Editing a nanobody against a DUF1491 family protein

The target was a DUF1491 family protein from Alphaproteobacteria: MSVSSEIIVKAFIKTMNKLFLDAYLVKKGDNKSGEIFLKVSNLLGYAMLYSYRKSNINNPWEIYGSASWQTDTDINKKLDKITSIDSDAWIIELEDKSGKFSSFKEES

The starting binder was this nanobody: EVQLVESGGGLVQPGGSLTLSCAASGFTFSDYHMAWYRQAPGKKRELVAGIVGGSFIIYMDSVKGRFTISRDNAKNSVYLQMNSLRAEDTAVYYCAAIPRLSISDDDDDDYWGQGTLVTVSS

In silico complex, binder last:
Amino acid sequence: MSVSSEIIVKAFIKTMNKLFLDAYLVKKGDNKSGEIFLKVSNLLGYAMLYSYRKSNINNPWEIYGSASWQTDTDINKKLDKITSIDSDAWIIELEDKSGKFSSFKEES
Amino acid sequence: EVQLVESGGGLVQPGGSLTLSCAASGFTFSDYHMAWYRQAPGKKRELVAGIVGGSFIIYMDSVKGRFTISRDNAKNSVYLQMNSLRAEDTAVYYCAAIPRLSISDDDDDDYWGQGTLVTVSS
């Protein structure tokens, strides 16, 4: 039995807040099975986009599209396309001024 | 019974290195995000580093490039390698386990260790 998208989204936001990172819901999607996207913003006009892979519980967040920072405008256009095609998608934003995320994949 | 036991703290000169370890028992280790926090005298507890699942690693700005967090699920352990230590790193360091899938409004579902003291002094 798979964990619902609502639980994943809410737990992620709670976890980020416990780690002193500002995360919030941008758009609610389908509670059970909506695709989940995460925008990580540096608050300097740039962002990264990730998608959630439910089957990969150890490394669920995958880079969606470009592996480098893109402008907020470009990321917002991608998010608009995603939600126009799939109204069931969830969008979360994480505000990360210093780019505090690092990829564990680079070490393995 | 749930336990998080920190070790590896001590007195070290500026520029030195220490490795902190946190051994976990009494819960399913892989179901938790792991983090290190620290608290210096008279200051608020602050995040040092966190491993969110297996893919996102978070550091506070002042330790990025000097500290490395890692976890070993086979040993139920999380580590903090601390290099290039500074006087400002002096604090009690705490290991914390944060449930990956809890949506409770109550913060009681986190587990905390007792802390290990790190003193950086010339």
């Amino acid at each position: 039995m798979s964990v619902s998208s609502e639980i994943i989204v809410k737990a992620f936001i709670k976890t980020m807040n416990k780690l002193f990172l500002d995360a919030y819901l941008v758009k609610k999607g389908d509670n059970k099975s909506g695709e989940i996207f995460l925008k990580v913003s540096n608050l300097l006009g740039y962002a990264m986009l990730y998608s959630y892979r439910k089957s990969n519980i150890n490394n669920p967040w995958e880079i969606y599209g470009s592996a480098s920072w893109q402008t907020d405008t470009d990321i917002n256009k991608k998010l608009d396309k995603i939600t126009s095609i799939d109204s069931d998608a969830w969008i979360i934003e994480l505000e990360d001024k210093s780019g505090k995320f690092s990829s564990f994949k680079e070490e393995s | 019974e749930v336990q998080l036991v920190e070790s590896g703290g001590g007195l070290v000169q500026p520029g030195g290195s220490l490795t902190l370890s946190c051994a976990a028992s009494g819960f399913t280790f892989s179901d938790y995000h792991m983090a290190w926090y620290r608290q210096a005298p008279g200051k608020k507890r602050e995040l040092v580093a966190g491993i969110v699942g297996g893919s996102f690693i978070i550091y506070m700005d002042s330790v990025k490039g000097r500290f490395t967090i890692s976890r070993d699920n086979a040993k139920n352990s999380v580590y903090l390698q601390m290099n290039s230590l500074r006087a400002e790193d002096t604090a009690v360091y705490y290991c914390a386990a944060i449930p990956r899938l809890s949506i409770s409004d109550d913060d009681d579902d986190d587990y905390w260790g007792q802390g290990t003291l790190v003193t950086v002094s010339s």

Residues are numbered sequentially along each chain, not by an antibody scheme. At the site, the binder's CDR3 loop lay along a helical stretch bearing target I7, K10, K14 and K18, while CDR2 and the nearby framework covered a hydrophobic patch of target L19, F20, L21 and F101. All structures and outcomes were computed, not measured, with each effect judged by comparing predicted interfaces. Each candidate was made by editing the template, meaning the best binder so far, and was compared with it.

The first candidate was G53→Y + D110→Y. In CDR2, G53 only grazed target N58, while D110 in CDR3 formed a salt bridge with target K18. The pair was predicted to strengthen binding and became the template. Y53 packed against target F12, M16, P60 and W61, whereas Y110 hardly reached target K18, which binder Y37 and I98 also released. Placing a ring against this hydrophobic cluster probably outweighed those losses, although neither edit was tested alone.

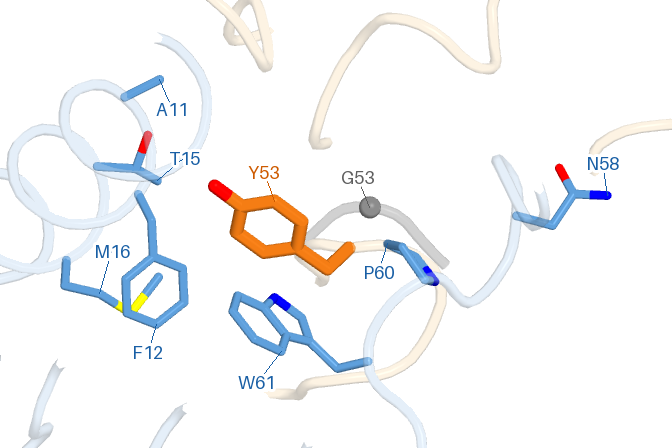
G53→Y beside target F12, M16, P60 and W61, with the old side chain gray, the new one orange and target residues blue. Throughout, dashed lines are the polar contacts of just the one model drawn; only those that persist from model to model count as bonds in the text.

Next came S102→A, at a CDR3 serine that hydrogen-bonded to target K14. Predicted binding was essentially unchanged, and the template stayed. Alanine, which lacks the hydroxyl, merely brushed target A11 and K14. The bond apparently contributed little, as is common where water can take a polar partner's place.

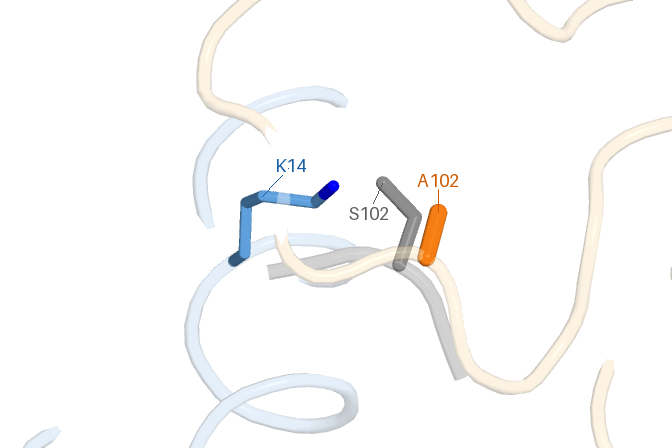
S102→A beside target K14.

F56→T replaced a CDR2 ring that rested against target Y50, W61, F101 and F104. The edit was predicted to weaken binding and was dropped. Of those partners, threonine kept only F101, and binder R100 stopped packing against target I57. A small, partly polar side chain probably could not cover so broad an aromatic surface.

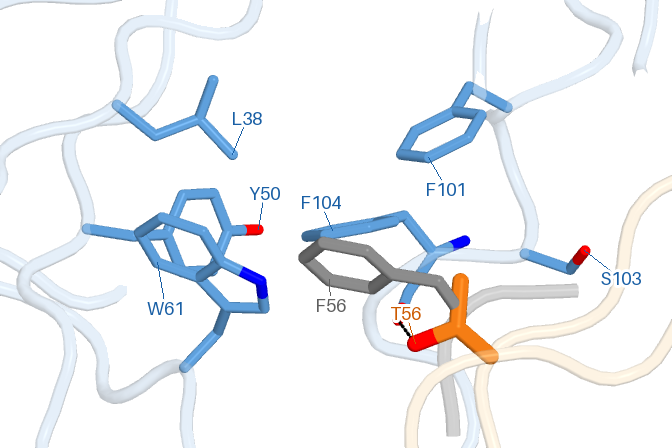
F56→T among target Y50, W61, F101 and F104.

In I58→L + S102→A, the CDR2 isoleucine had touched target L19, L21 and F101, and the serine had bonded to target K14. This candidate was predicted to leave binding about the same and was not kept. L58 packed only against target L19, and A102 again gave up the hydrogen bond. Since the alanine was neutral alone, leucine seemed tolerable at position 58.

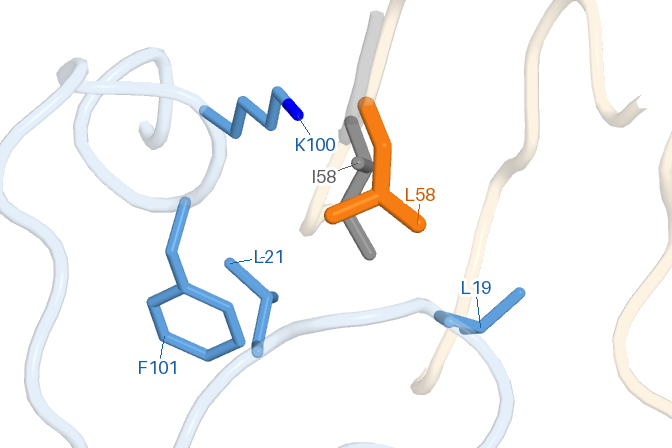
I58→L with target L19, L21, K100 and F101.

I58→L + L101→V combined the same CDR2 edit with shortening of a CDR3 leucine that lay against target V3 and I7. Together they were predicted to impair binding, so the template stood. L58 kept all the isoleucine's partners this time, but V101 only skimmed target I7 and A11, and binder S102 lost its bond to target K14. Given the earlier tolerance of L58, valine's shorter reach was the likelier cause.

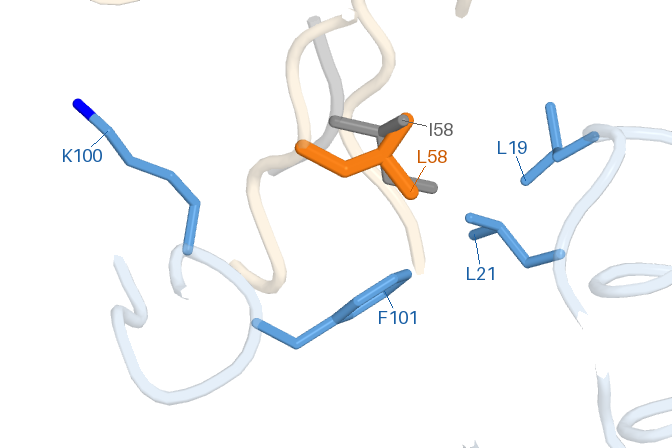
I58→L near target L19, L21, K100 and F101.

I57→N + I58→W changed neighbors in CDR2. Binder I57 shared a backbone hydrogen bond with target S102, and I58 sat on target L19, L21 and F101. Binding was predicted to stay much the same, and neither edit was carried forward. N57 had no steady contact, while W58 packed against target L19, F20 and K100 and bonded to the L19 backbone. Binder L47 lost target L19, and CDR3 contacts shifted, so gains and losses may have cancelled.

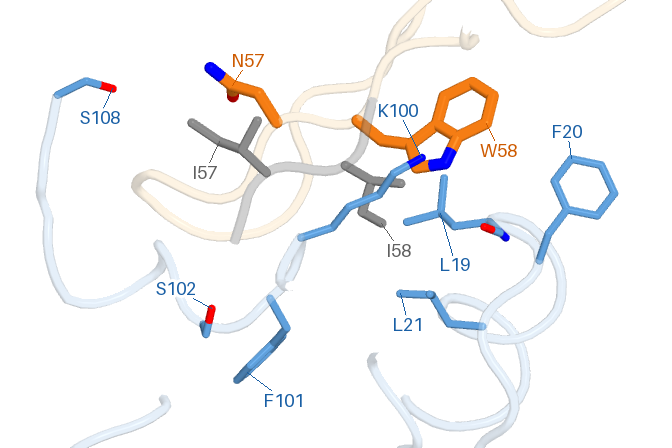
I57→N + I58→W with target L19, F20, L21, K100 and S102.

Y59→D altered a CDR2 tyrosine that made only glancing contact with target K100 and S102. It was predicted to improve binding and entered the template. D59 made a backbone hydrogen bond with target K100, and its negative charge probably suited the lysine better than a loosely engaged ring had. As a lone edit, it could take the credit.

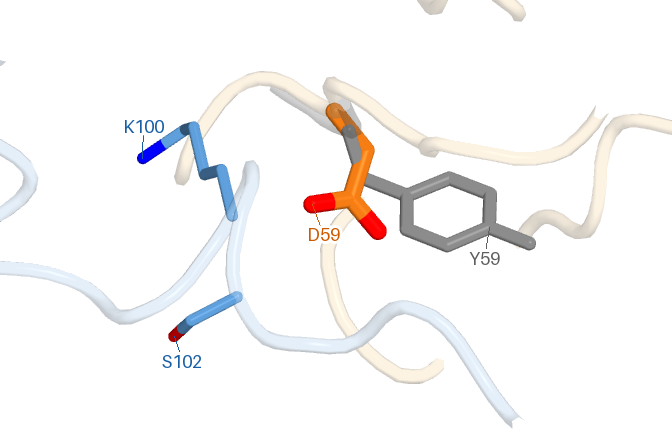
Y59→D beside target K100 and S102.

The next candidate was H33→N + R100→A. In CDR1, H33 lightly touched target T15, and in CDR3, R100 hydrogen-bonded to the backbone of target I57. The pair was predicted to weaken binding and was set aside. Both new residues made only faint contacts, and binder L101 lost target I7, although binder Y53 gained a bond to target T15 and binder D107 a salt bridge to target K18. The smaller side chains may have supported CDR3 less well, but their effects could not be separated.

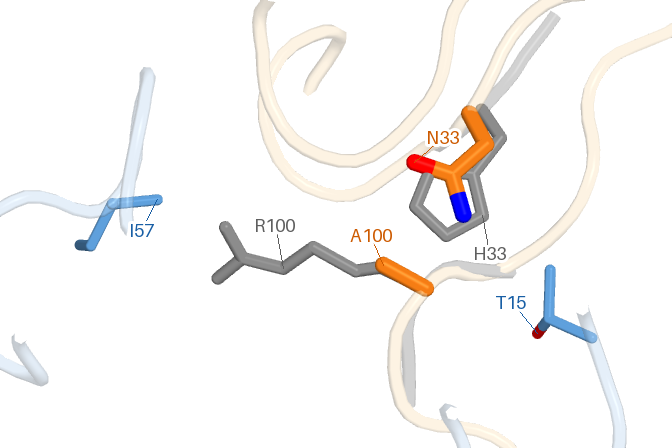
H33→N + R100→A with target T15 and I57.

S30→Q + L101→I changed a CDR1 serine that grazed target N58 and the leucine on target V3 and I7. These edits were predicted to impair binding and were discarded. Q30 stayed at the fringe, I101 held target V3 but not I7, and binder I103 lost target A11, while binder D107 gained a salt bridge to target K18. Isoleucine, like valine, branches close to the backbone, a shape that may fit poorly here, though neither was tested alone.

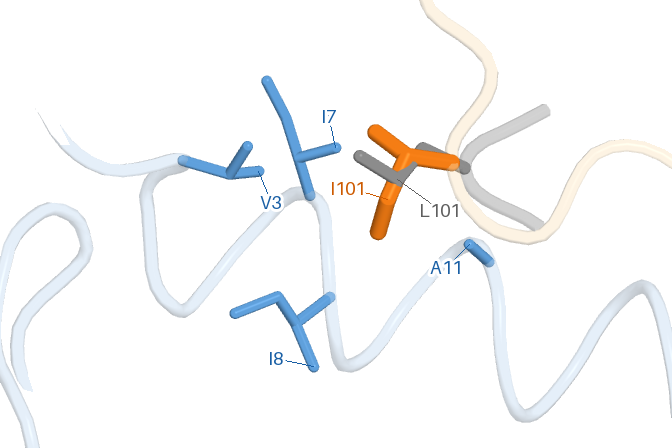
L101→I among target V3, I7, I8 and A11.

Before I58→L + Y110→E, the isoleucine packed against target L19 and L21, and the tyrosine skimmed target K14 and K18. The combination was predicted to weaken binding, leaving the template in place. L58 shifted to target L21 and F101. E110 restored the salt bridge to target K18, and binder Y37 regained its bond there, but binder Y53 lost target M16. Engaging K18 may have come at the expense of CDR2 packing.

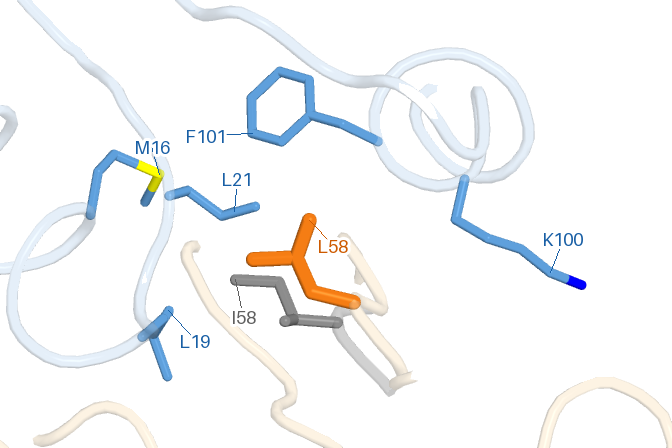
I58→L with target M16, L19, L21 and F101.

G54→N + R100→A involved a CDR2 glycine whose backbone bonded to that of target N58, and the arginine bonded to the backbone of target I57. This candidate was predicted to strengthen binding and became the template. N54 kept the backbone bond and added packing against target N58, while A100 only brushed target A11. Binder Y53 exchanged target M16 for N58 and F104 and gained a hydrogen bond to target W61. A better seated CDR2 was a plausible reason, although removing the arginine may also have helped.

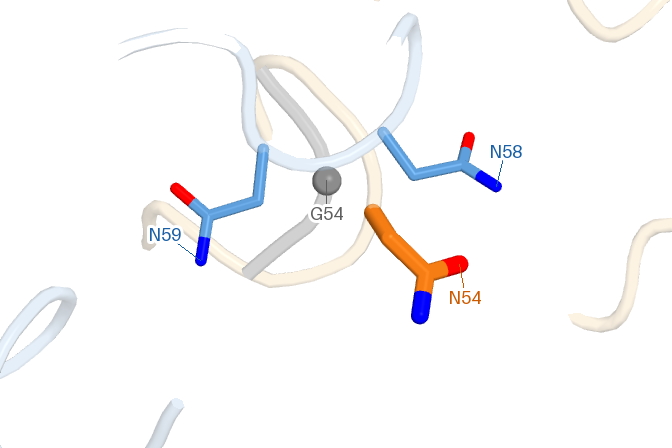
G54→N beside target N58 and N59.

Then came Y53→F + I58→Y. Binder Y53 touched target F12, N58, P60, W61 and F104, with a hydrogen bond to W61, while I58 covered target L19, L21 and K100. The edits were predicted to impair binding severely and were dropped. F53 lost the hydrogen bond along with target N58 and F104, Y58 made only loose contacts, and binder N54 lost its backbone bond. The missing hydroxyl, the bulkier residue at 58, or both may have unseated CDR2.

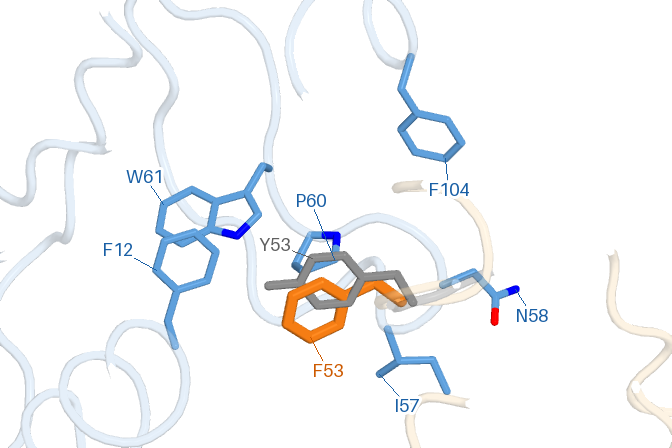
Y53→F among target F12, N58, P60, W61 and F104.

D106→Y replaced a CDR3 aspartate that made a backbone hydrogen bond with target K14. It was predicted to weaken binding greatly and was not kept. Tyrosine found no stable partner, and over in CDR2, V52 lost target M16 while Y53 lost target N58 and its bond to target W61. The aspartate may have helped position its acidic loop beside the lysine-rich helix, and with it the whole binder.

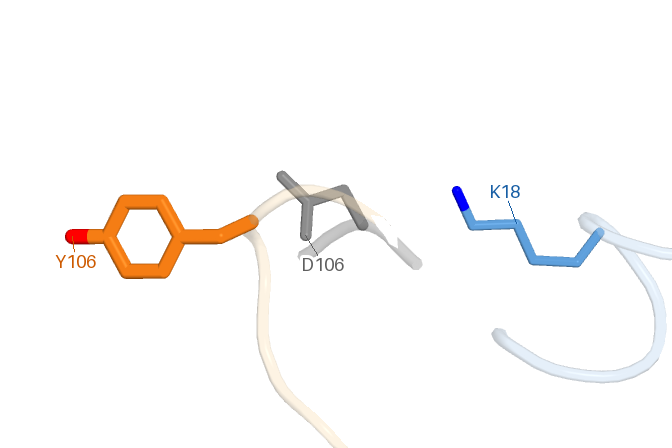
D106→Y near target K18.

S30→P + Y53→F changed a serine in slight contact with target I57 and the tyrosine bonded to target W61 in the aromatic cluster. The pair was predicted to impair binding sharply, and the template stayed. P30 grazed target N58, and F53 packed against target F12, M16 and W61 without the hydrogen bond. Binder N54 lost its backbone bond, and binder F56 lost target M16 and L21. Similar damage in both F53 candidates pointed to the hydroxyl, though proline could have contributed.

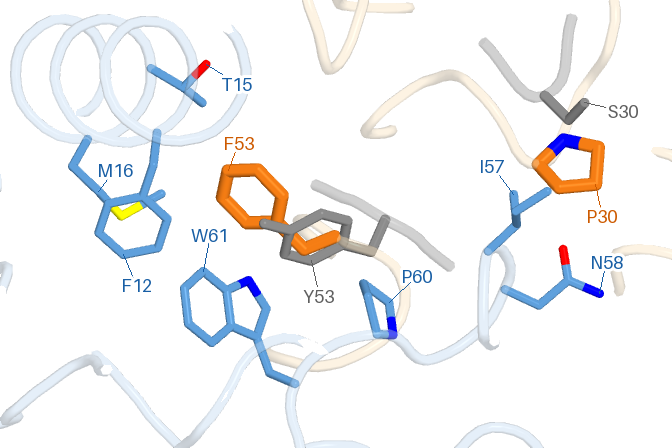
S30→P + Y53→F with target F12, M16, I57, N58 and W61.

S55→G removed a CDR2 side chain that scarcely reached target F104. The edit was predicted to weaken binding greatly and was discarded. The candidate could not be placed reliably on the target, so its contacts offered no explanation. Glycine may have made the loop between binder Y53 and F56 too flexible.

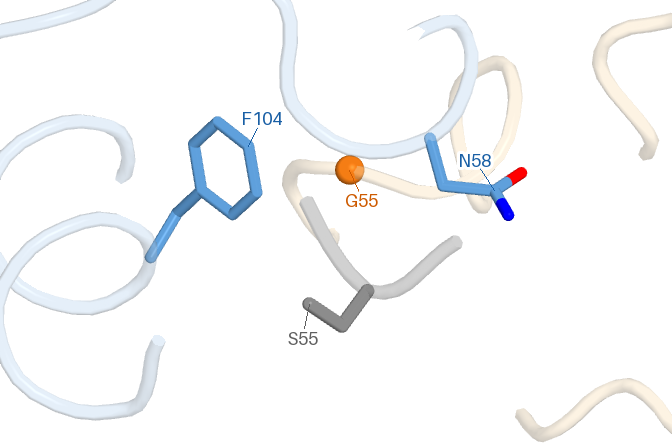
S55→G laid onto the template's pose, near target N58 and F104.

In S104→N + Y110→L, the CDR3 serine had a backbone hydrogen bond with target K14, and the tyrosine lightly touched target K18. The candidate was predicted to impair binding severely and was not adopted. N104 kept the bond and L110 packed against target K18, so local contacts did not explain the result. However, binder V52 lost target M16, binder F56 lost target L21, and binder N54 lost its backbone bond, suggesting a shift that cost CDR2 its fit.

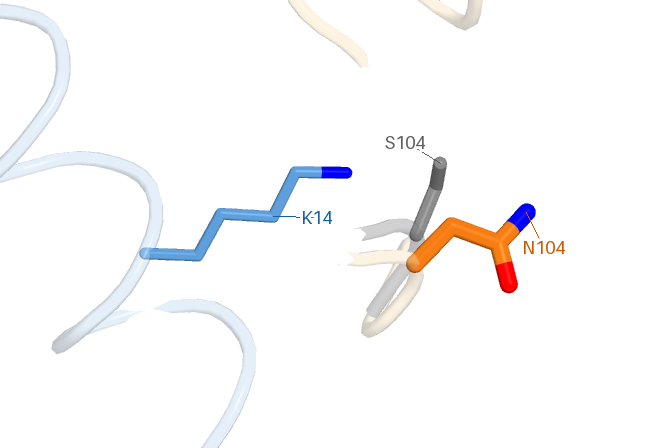
S104→N beside target K14.

The best design carried G53→Y + G54→N + Y59→D + R100→A + D110→Y. Together these edits were predicted to improve binding greatly over the start, with a confidently modelled interface. Its sequence was: EVQLVESGGGLVQPGGSLTLSCAASGFTFSDYHMAWYRQAPGKKRELVAGIVYNSFIIDMDSVKGRFTISRDNAKNSVYLQMNSLRAEDTAVYYCAAIPALSISDDDDDYYWGQGTLVTVSS

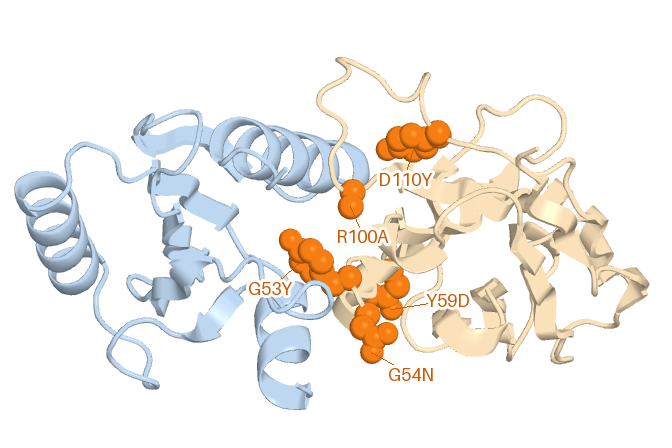
The final complex, with the target pale blue, the binder pale orange and side chains that differ from the start as orange spheres.

The predictions favored a binder anchored through CDR2. That meant tyrosine at 53, offering both a ring and a hydrogen bond to the cluster around target F12 and W61, asparagine at 54 against target N58, and serine retained at 55. They also favored phenylalanine at 56 against target F101 and F104, an aliphatic side chain at 58 over target L19 and L21, and aspartate at 59, which in the final design formed a salt bridge with target K100. In CDR3, the favored design kept L101 and I103 on the target's N-terminal hydrophobic surface, with S104, D106 and D109 gathered around target K14.

The predictions argued against a small residue at 56, glycine at 55 and tyrosine at 106. Less directly, since the edits came in pairs, they argued against losing the hydroxyl at 53 or placing valine or isoleucine at 101. Contacts with target K18 appeared dispensable, and not worth gaining at the cost of CDR2's fit.